# Side-chain swaps in a minibinder against a polyketide cyclase

An aspartate projects from a loop at the binding site of this Actinomycetes polyketide cyclase, close to phenylalanine and leucine side chains. A 65-residue helical minibinder was modelled against that site. All structures and binding outcomes reported here came from computation rather than experiment.

Target sequence: MAHTFTSAVVPATADAVWRAVRPFDGLGGWHPAIDTCVLKEGGPTTVGSLRQLRFADGLTVVTERLTALDDTARTFTYELVEHPFPVRRSVSTLRVTPVTDTGEAFVEWWADSVEEAADSAGAQALVRELYGSGLAALRQRFAPARDTLTG

Starting binder: MSPQERKDKRLIVRLMIILALLKAGVSKKDSNTVAQAHPDGDYDFVIDVLEAIGADPELISQVRI

Modelled complex:
Amino acid sequence: MAHTFTSAVVPATADAVWRAVRPFDGLGGWHPAIDTCVLKEGGPTTVGSLRQLRFADGLTVVTERLTALDDTARTFTYELVEHPFPVRRSVSTLRVTPVTDTGEAFVEWWADSVEEAADSAGAQALVRELYGSGLAALRQRFAPARDTLTG
Amino acid sequence: MSPQERKDKRLIVRLMIILALLKAGVSKKDSNTVAQAHPDGDYDFVIDVLEAIGADPELISQVRI
């Protein structure tokens, strides 16, 4: 059993960030390593929905199922269904929490997995990089324009 | 190492390189070219890529794949 955790502060409200990440088929619109993200079953916020991802390498295809979504807690959970990675099970959660002091958003993205023994460290490093790069892209997406405070 | 272990490692190495280069602002096309330049797909190549883009030496040392 492995646990891989990432987090970032994004310079936008929790509601703005949640609106950007909550559509299950929306990952390709904000994660730079995801070329396409399409629903195979269900809807963008419907528990039980199935998404298919194609990675930026044009080769790696992953299918994932939305298992929980809570708009009040601003969190969703999904699991790997079909994938080429050396894992038996993987469950991932993304959560958006307001930083009340600054009005910014604290975004957490983590995975709990049962990994194949041969390269557990490599698989965990990949997940860490995948989620970390997505969070970095969210920070950049919501970064303030350089001169907005002077105008 | 077994053929499956090598296949798994090659997949992991390819995606890690693409992720690192995209984060550093390298185009998708160039990131893919670099990721496929090393056919055996070992983790030494990940370190070479991180060094080439000037990643923090402490972060490079933490790539313990």

Each candidate carried one binder swap and was compared with the reference, the best design up to that point.

## Y43W

Binder Tyr43, in helix 3, hydrogen-bonded to target Asp119. The bottom line on Y43W was essentially unaffected predicted binding, and the reference was kept. Tryptophan made no persistent target contact, suggesting that the hydrogen bond contributed little.

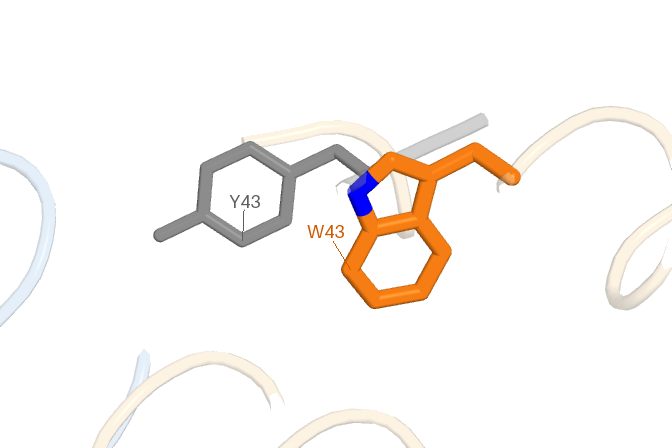
Y43W, with the old binder overlaid on the new pose and the old side chain gray and the new orange; target residues, blue in close-ups, are too distant to appear. These views use one predicted model apiece and draw its polar contacts as dashes; the text counts only contacts that most of the models share.

## K9L

Binder Lys9, in helix 1, only grazed target Asp119. Once K9L was introduced, the modelled interaction weakened, and the swap was dropped. Leucine found no lasting partner. Lysine may have offered a favorable charge near the aspartate even without close contact.

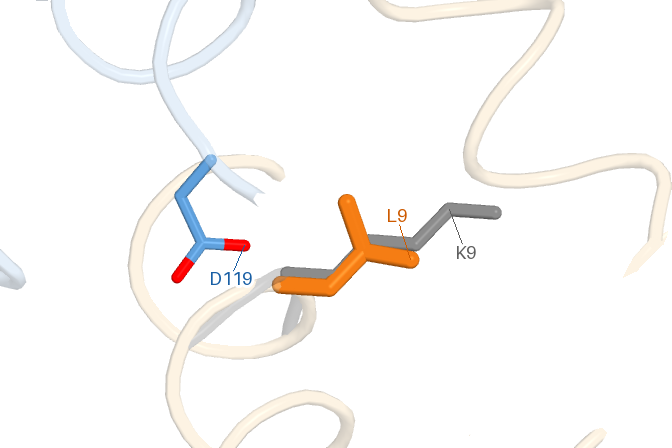
K9L beside target Asp119.

## L15T

Binder Leu15, midway along helix 1, packed against target Phe55, Asp57, Phe85 and Leu126. For predicted binding, L15T was detrimental and was discarded. Threonine retained Phe55 and Leu126 but lost Asp57 and Phe85, probably because it was too small and polar for this largely hydrophobic patch.

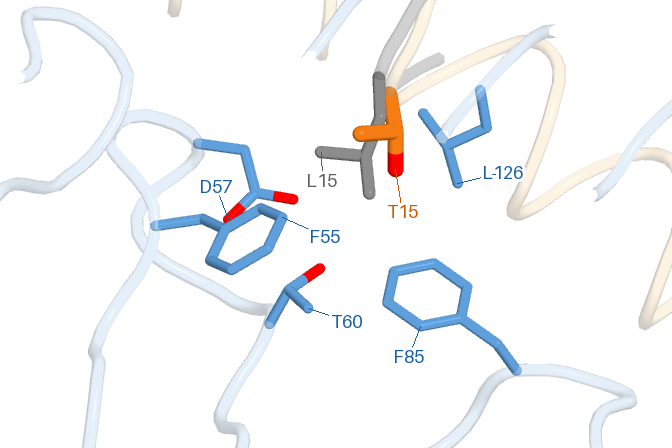
L15T with target Phe55, Asp57, Thr60, Phe85 and Leu126.

## L15F

L15F replaced the same leucine, lying between the target's phenylalanines, with an aromatic residue. Swapping it in left a weaker predicted binder, so leucine stayed. The ring kept all of leucine's partners and added target Thr60. The contacts did not explain the loss, although both swaps were consistent with a space best fitted by leucine.

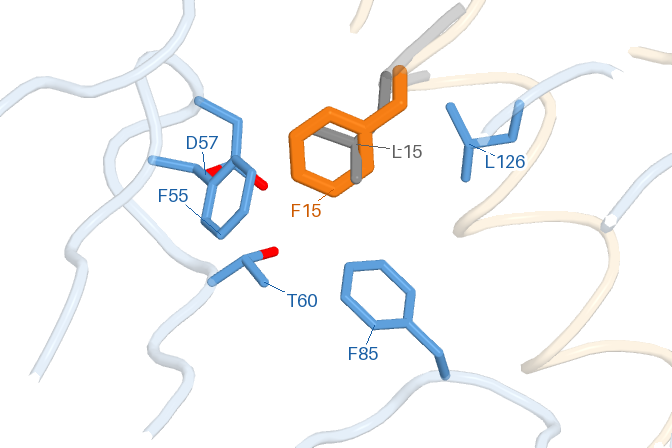
L15F with target Phe55, Asp57, Thr60, Phe85 and Leu126.

## I18M

Binder Ile18, in helix 1, rested against target Asp57. The bottom line on I18M was improved predicted binding, and this candidate became the reference. Methionine also reached target Ala33, Phe55 and Ala56. Binder Gln36 gained a hydrogen bond to the target's Asp57 backbone and packing against Leu59, while binder Lys28 lost its salt bridge to target Asp35. A nonpolar side chain without isoleucine's branch near the backbone may have seated better against the loop.

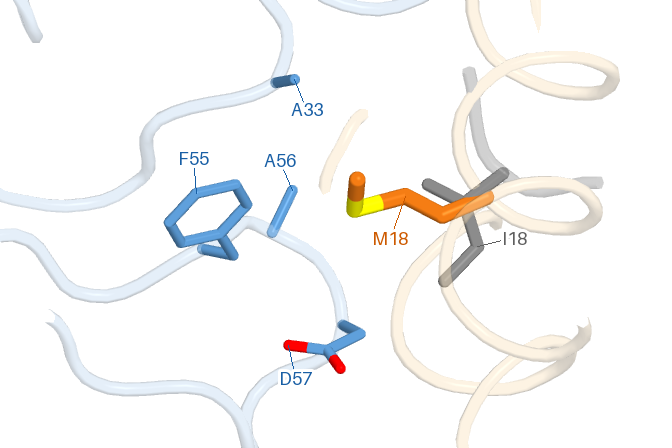
I18M with target Ala33, Phe55, Ala56 and Asp57.

## D8Y

Binder Asp8, early in helix 1, touched target Pro86. Once D8Y was introduced, the modelled interaction persisted at about the same strength, and aspartate was retained. Tyrosine added target Phe85 and Asp119, but this extra contact apparently brought no net benefit.

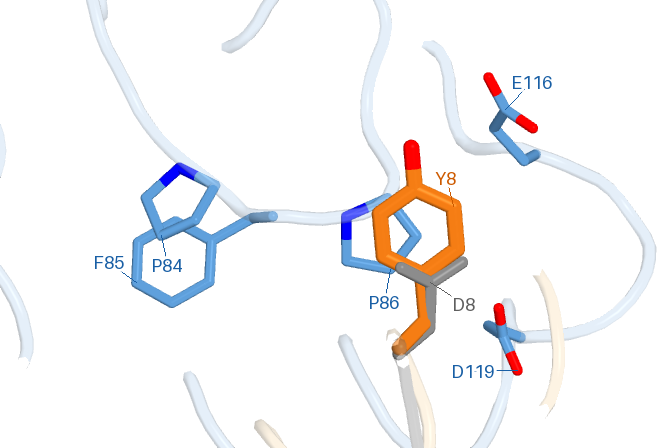
D8Y near target Phe85, Pro86 and Asp119.

## K28V

In the reference, binder Lys28 of helix 2 hydrogen-bonded to the backbone of target Ile34. For predicted binding, K28V was strongly detrimental and was rejected. Valine merely brushed target Ala56, and binder Leu15, Met16 and Met18 each lost some packing. A short side chain with no hydrogen-bond donor probably could not anchor helix 2 to the target loop.

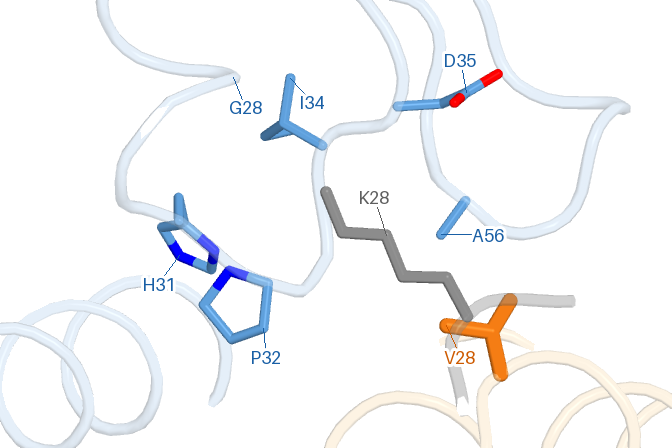
K28V near target Ile34, Asp35 and Ala56.

## M16I

Binder Met16, in helix 1, lay against Leu126 and Glu129 of the target helix. Swapping in M16I gave a weaker predicted binder, leaving the reference unchanged. Isoleucine kept Leu126 but exchanged Glu129 for Ala125, and binder Arg14, Leu15 and Met18 lost contacts. Despite gains elsewhere, its shorter, branched shape probably fitted less well between the helices.

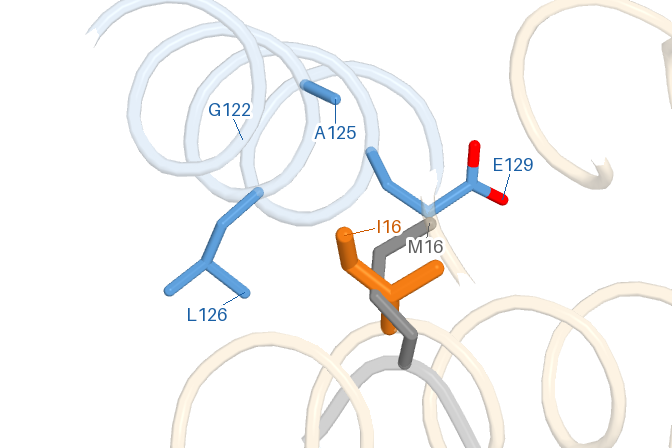
M16I with target Ala125, Leu126 and Glu129.

## M16K

M16K placed a positive charge where methionine met target Leu126 and Glu129. The bottom line was much poorer predicted binding, and methionine stayed. Lysine scarcely reached Leu126 and formed no salt bridge with Glu129. Together with isoleucine, this suggested a need for both length and nonpolar character.

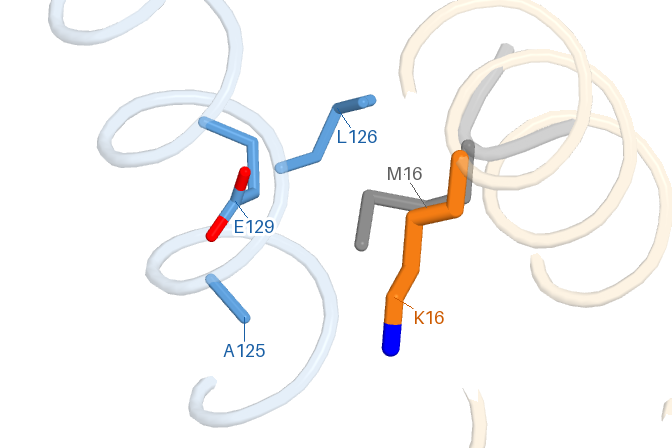
M16K with target Ala125, Leu126 and Glu129.

## L19R

Binder Leu19, in helix 1, packed against target Glu129 and Leu130. Once L19R was introduced, the modelled interaction weakened sharply, and the swap was dropped. The binder adopted a different pose, with arginine forming a salt bridge to target Glu129 and touching Gly132 and Ser133. The ion pair apparently could not replace hydrophobic packing against Leu130.

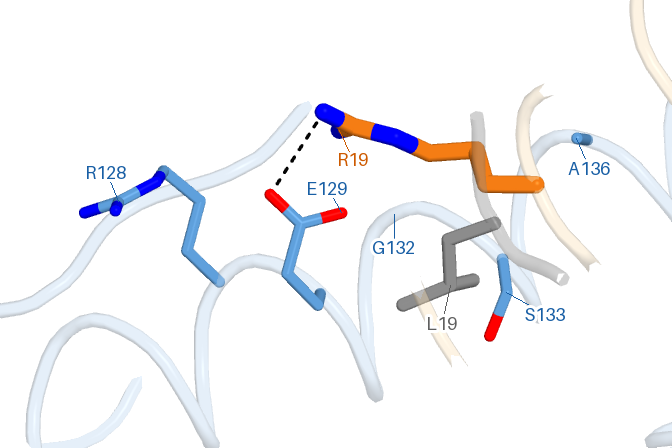
L19R near target Glu129, Gly132 and Ser133, with the old binder overlaid on the new pose.

## K28R

K28R replaced the binder lysine that hydrogen-bonded to the target's Ile34 backbone. For predicted binding, the swap was roughly neutral and was not adopted. Arginine bonded to the backbone of target Pro32, formed a salt bridge with Asp35 and packed against Ala56. Unlike valine, either long, basic residue seemed able to hold this loop.

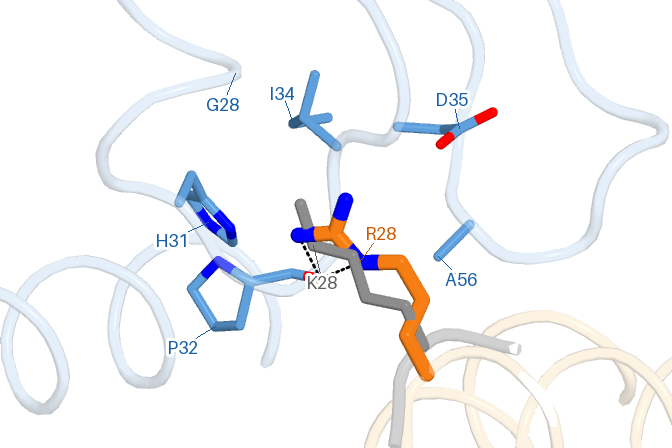
K28R near target Pro32, Ile34, Asp35 and Ala56.

## R14W

Binder Arg14, in helix 1, formed a salt bridge with target Asp57, hydrogen-bonded to Thr60 and lay against Leu59. Swapping in R14W left a far weaker predicted binder, so arginine was kept. The pose shifted, with tryptophan packing against target Ala33, Ala56 and Asp57, while binder Leu11, Ile12 and Leu15 each lost a partner. Arginine's polar bonds had probably helped position the whole helix.

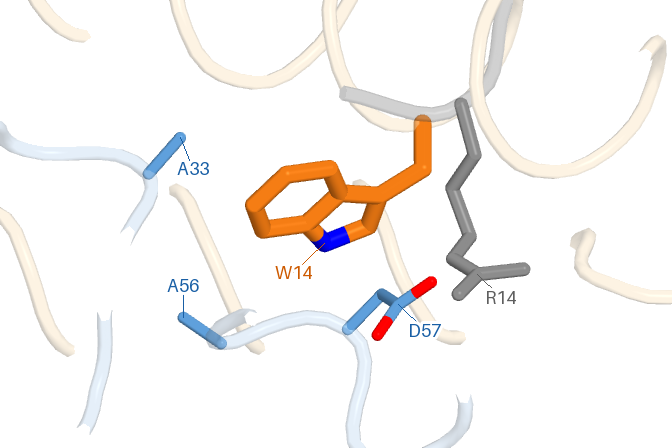
R14W with target Ala33, Ala56 and Asp57, with the old binder overlaid on the new pose.

## I12F

Binder Ile12, in helix 1, sat against Gly122, Ala123 and Leu126 of the target helix. The bottom line on I12F was poorer predicted binding, and it was discarded. Phenylalanine lost Ala123, and binder Asp8 and Leu11 lost packing against the target loop from Pro84 to Pro86. The ring was probably too bulky, and new contacts from binder Leu22 and Lys23 did not compensate.

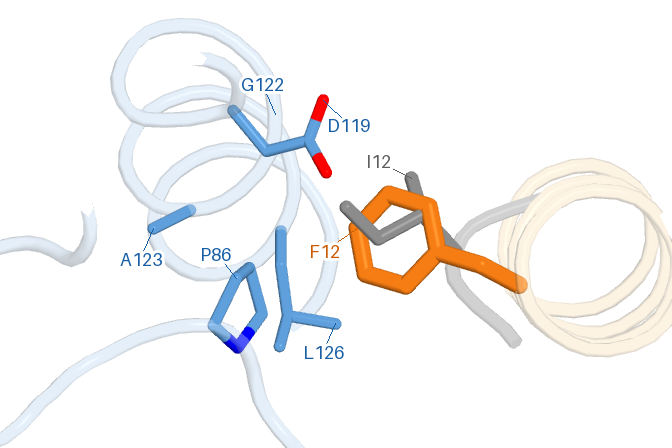
I12F near target Gly122, Ala123 and Leu126.

## M18K

Binder Met18 contacted target Ala33, Phe55, Ala56 and Asp57. Once M18K was introduced, the modelled interaction weakened greatly, and the reference stood. Lysine touched only Ala56, hydrogen-bonding to its backbone, and did not pair with Asp57. A charge was probably costly on this mostly nonpolar surface.

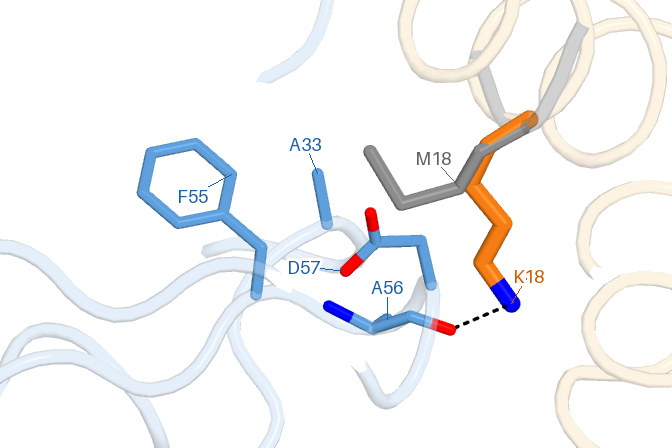
M18K with target Ala33, Phe55, Ala56 and Asp57.

## M18L

M18L put leucine in place of the methionine spanning target Ala33, Phe55, Ala56 and Asp57. For predicted binding, the swap was beneficial, and this candidate became the reference. Leucine touched only Ala56 and Asp57, so the extent of contact did not explain the gain. It may have helped by favoring a helix more than isoleucine does while being less flexible than methionine.

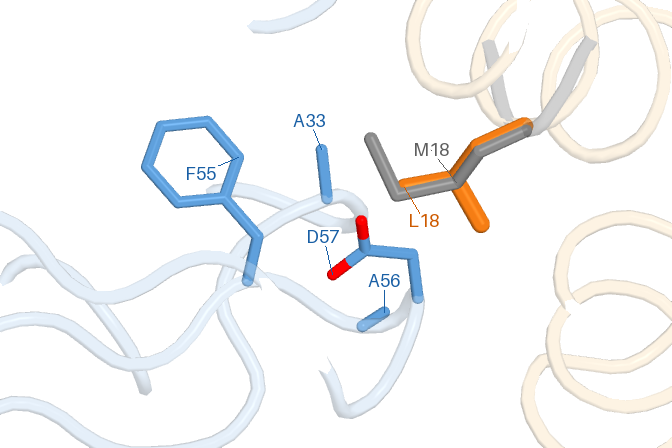
M18L with target Ala33, Phe55, Ala56 and Asp57.

## D8Y revisited

Binder Asp8 still touched target Pro86 in the new reference. Swapping in D8Y left about an equally good predicted binder, and aspartate again stayed. Tyrosine packed against target Phe85 and Pro86, supporting the inference that added aromatic contact mattered little here.

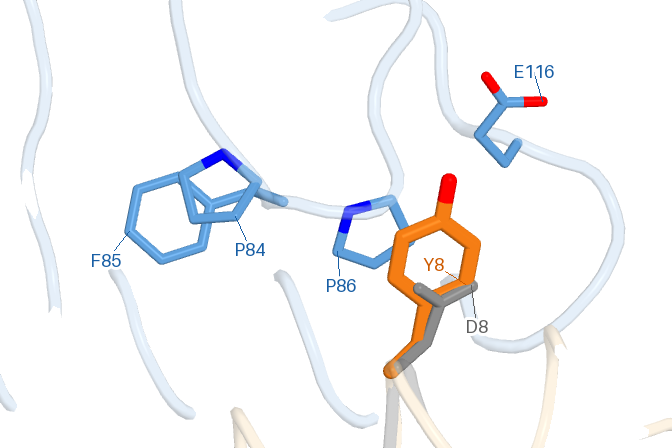
D8Y near target Pro84, Phe85 and Pro86.

## L19R revisited

Binder Leu19 still lay against target Glu129 and Leu130. The bottom line on L19R was again much poorer predicted binding, and it was rejected. Arginine formed a salt bridge with target Glu129 and a hydrogen bond to Ser133 but lost Leu130. That recurring loss pointed to a need for nonpolar packing.

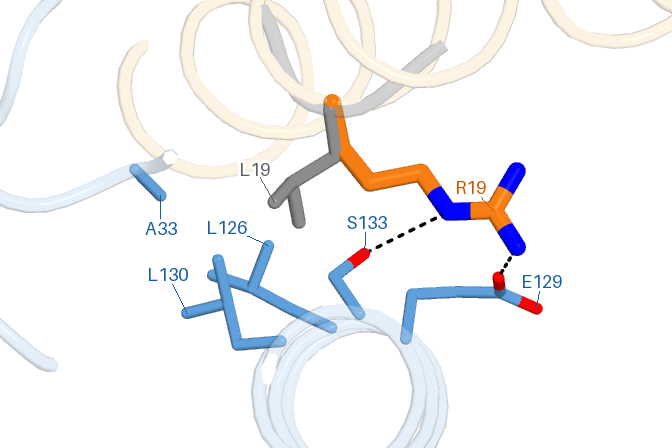
L19R near target Glu129, Leu130 and Ser133.

## I12Y

I12Y replaced the binder isoleucine that rested on target Gly122, Ala123 and Leu126. Once it was introduced, the modelled interaction weakened sharply, and isoleucine was retained. Tyrosine hydrogen-bonded to the Gly122 backbone but lost Ala123, while binder Glu5, Asp8 and Leu11 lost packing. As with phenylalanine, a large ring probably pushed this end of helix 1 away from the target.

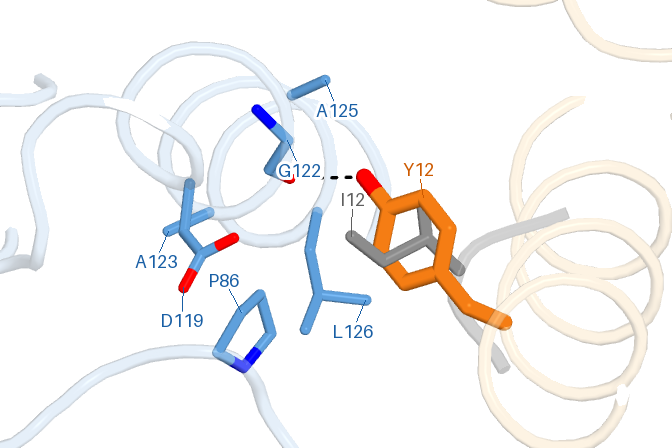
I12Y near target Gly122, Ala123 and Leu126.

## The final design

The best design differed from the start only by I18L, reached through methionine. It was predicted to bind far better than the starting binder, and its interface was modelled with confidence.

Final binder: MSPQERKDKRLIVRLMILLALLKAGVSKKDSNTVAQAHPDGDYDFVIDVLEAIGADPELISQVRI

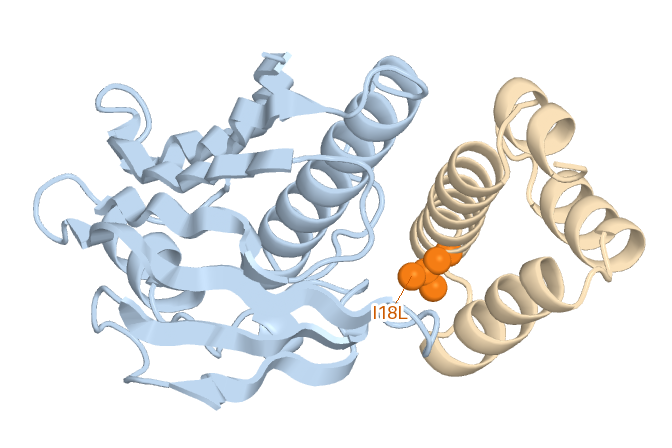
The final complex, with the target pale blue, the binder pale orange and the changed side chain, Leu18, as orange spheres.

## What this target wants from a binder

The predictions favored an aliphatic face on binder helix 1. Ile12 suited target Gly122 and Ala123, Leu15 fitted among Phe55, Phe85 and Leu126, Met16 lay across Leu126 and Glu129, and Leu19 covered Leu130. At binder position 18, against target Ala56 and Asp57, leucine was preferred to methionine, and methionine to isoleucine.

The models also favored polar anchors: binder Arg14 paired with target Asp57 and Thr60, and a long, basic residue at position 28 bonded to the target loop around Ile34. Lysine was preferred to leucine at binder position 9, whereas positions 8 and 43 tolerated the swaps tested.

The predictions argued against aromatic rings at binder positions 12, 14 and 15, shorter side chains at 15, 16 and 28, and positive charges at 16, 18 and 19, even with an acidic target residue nearby.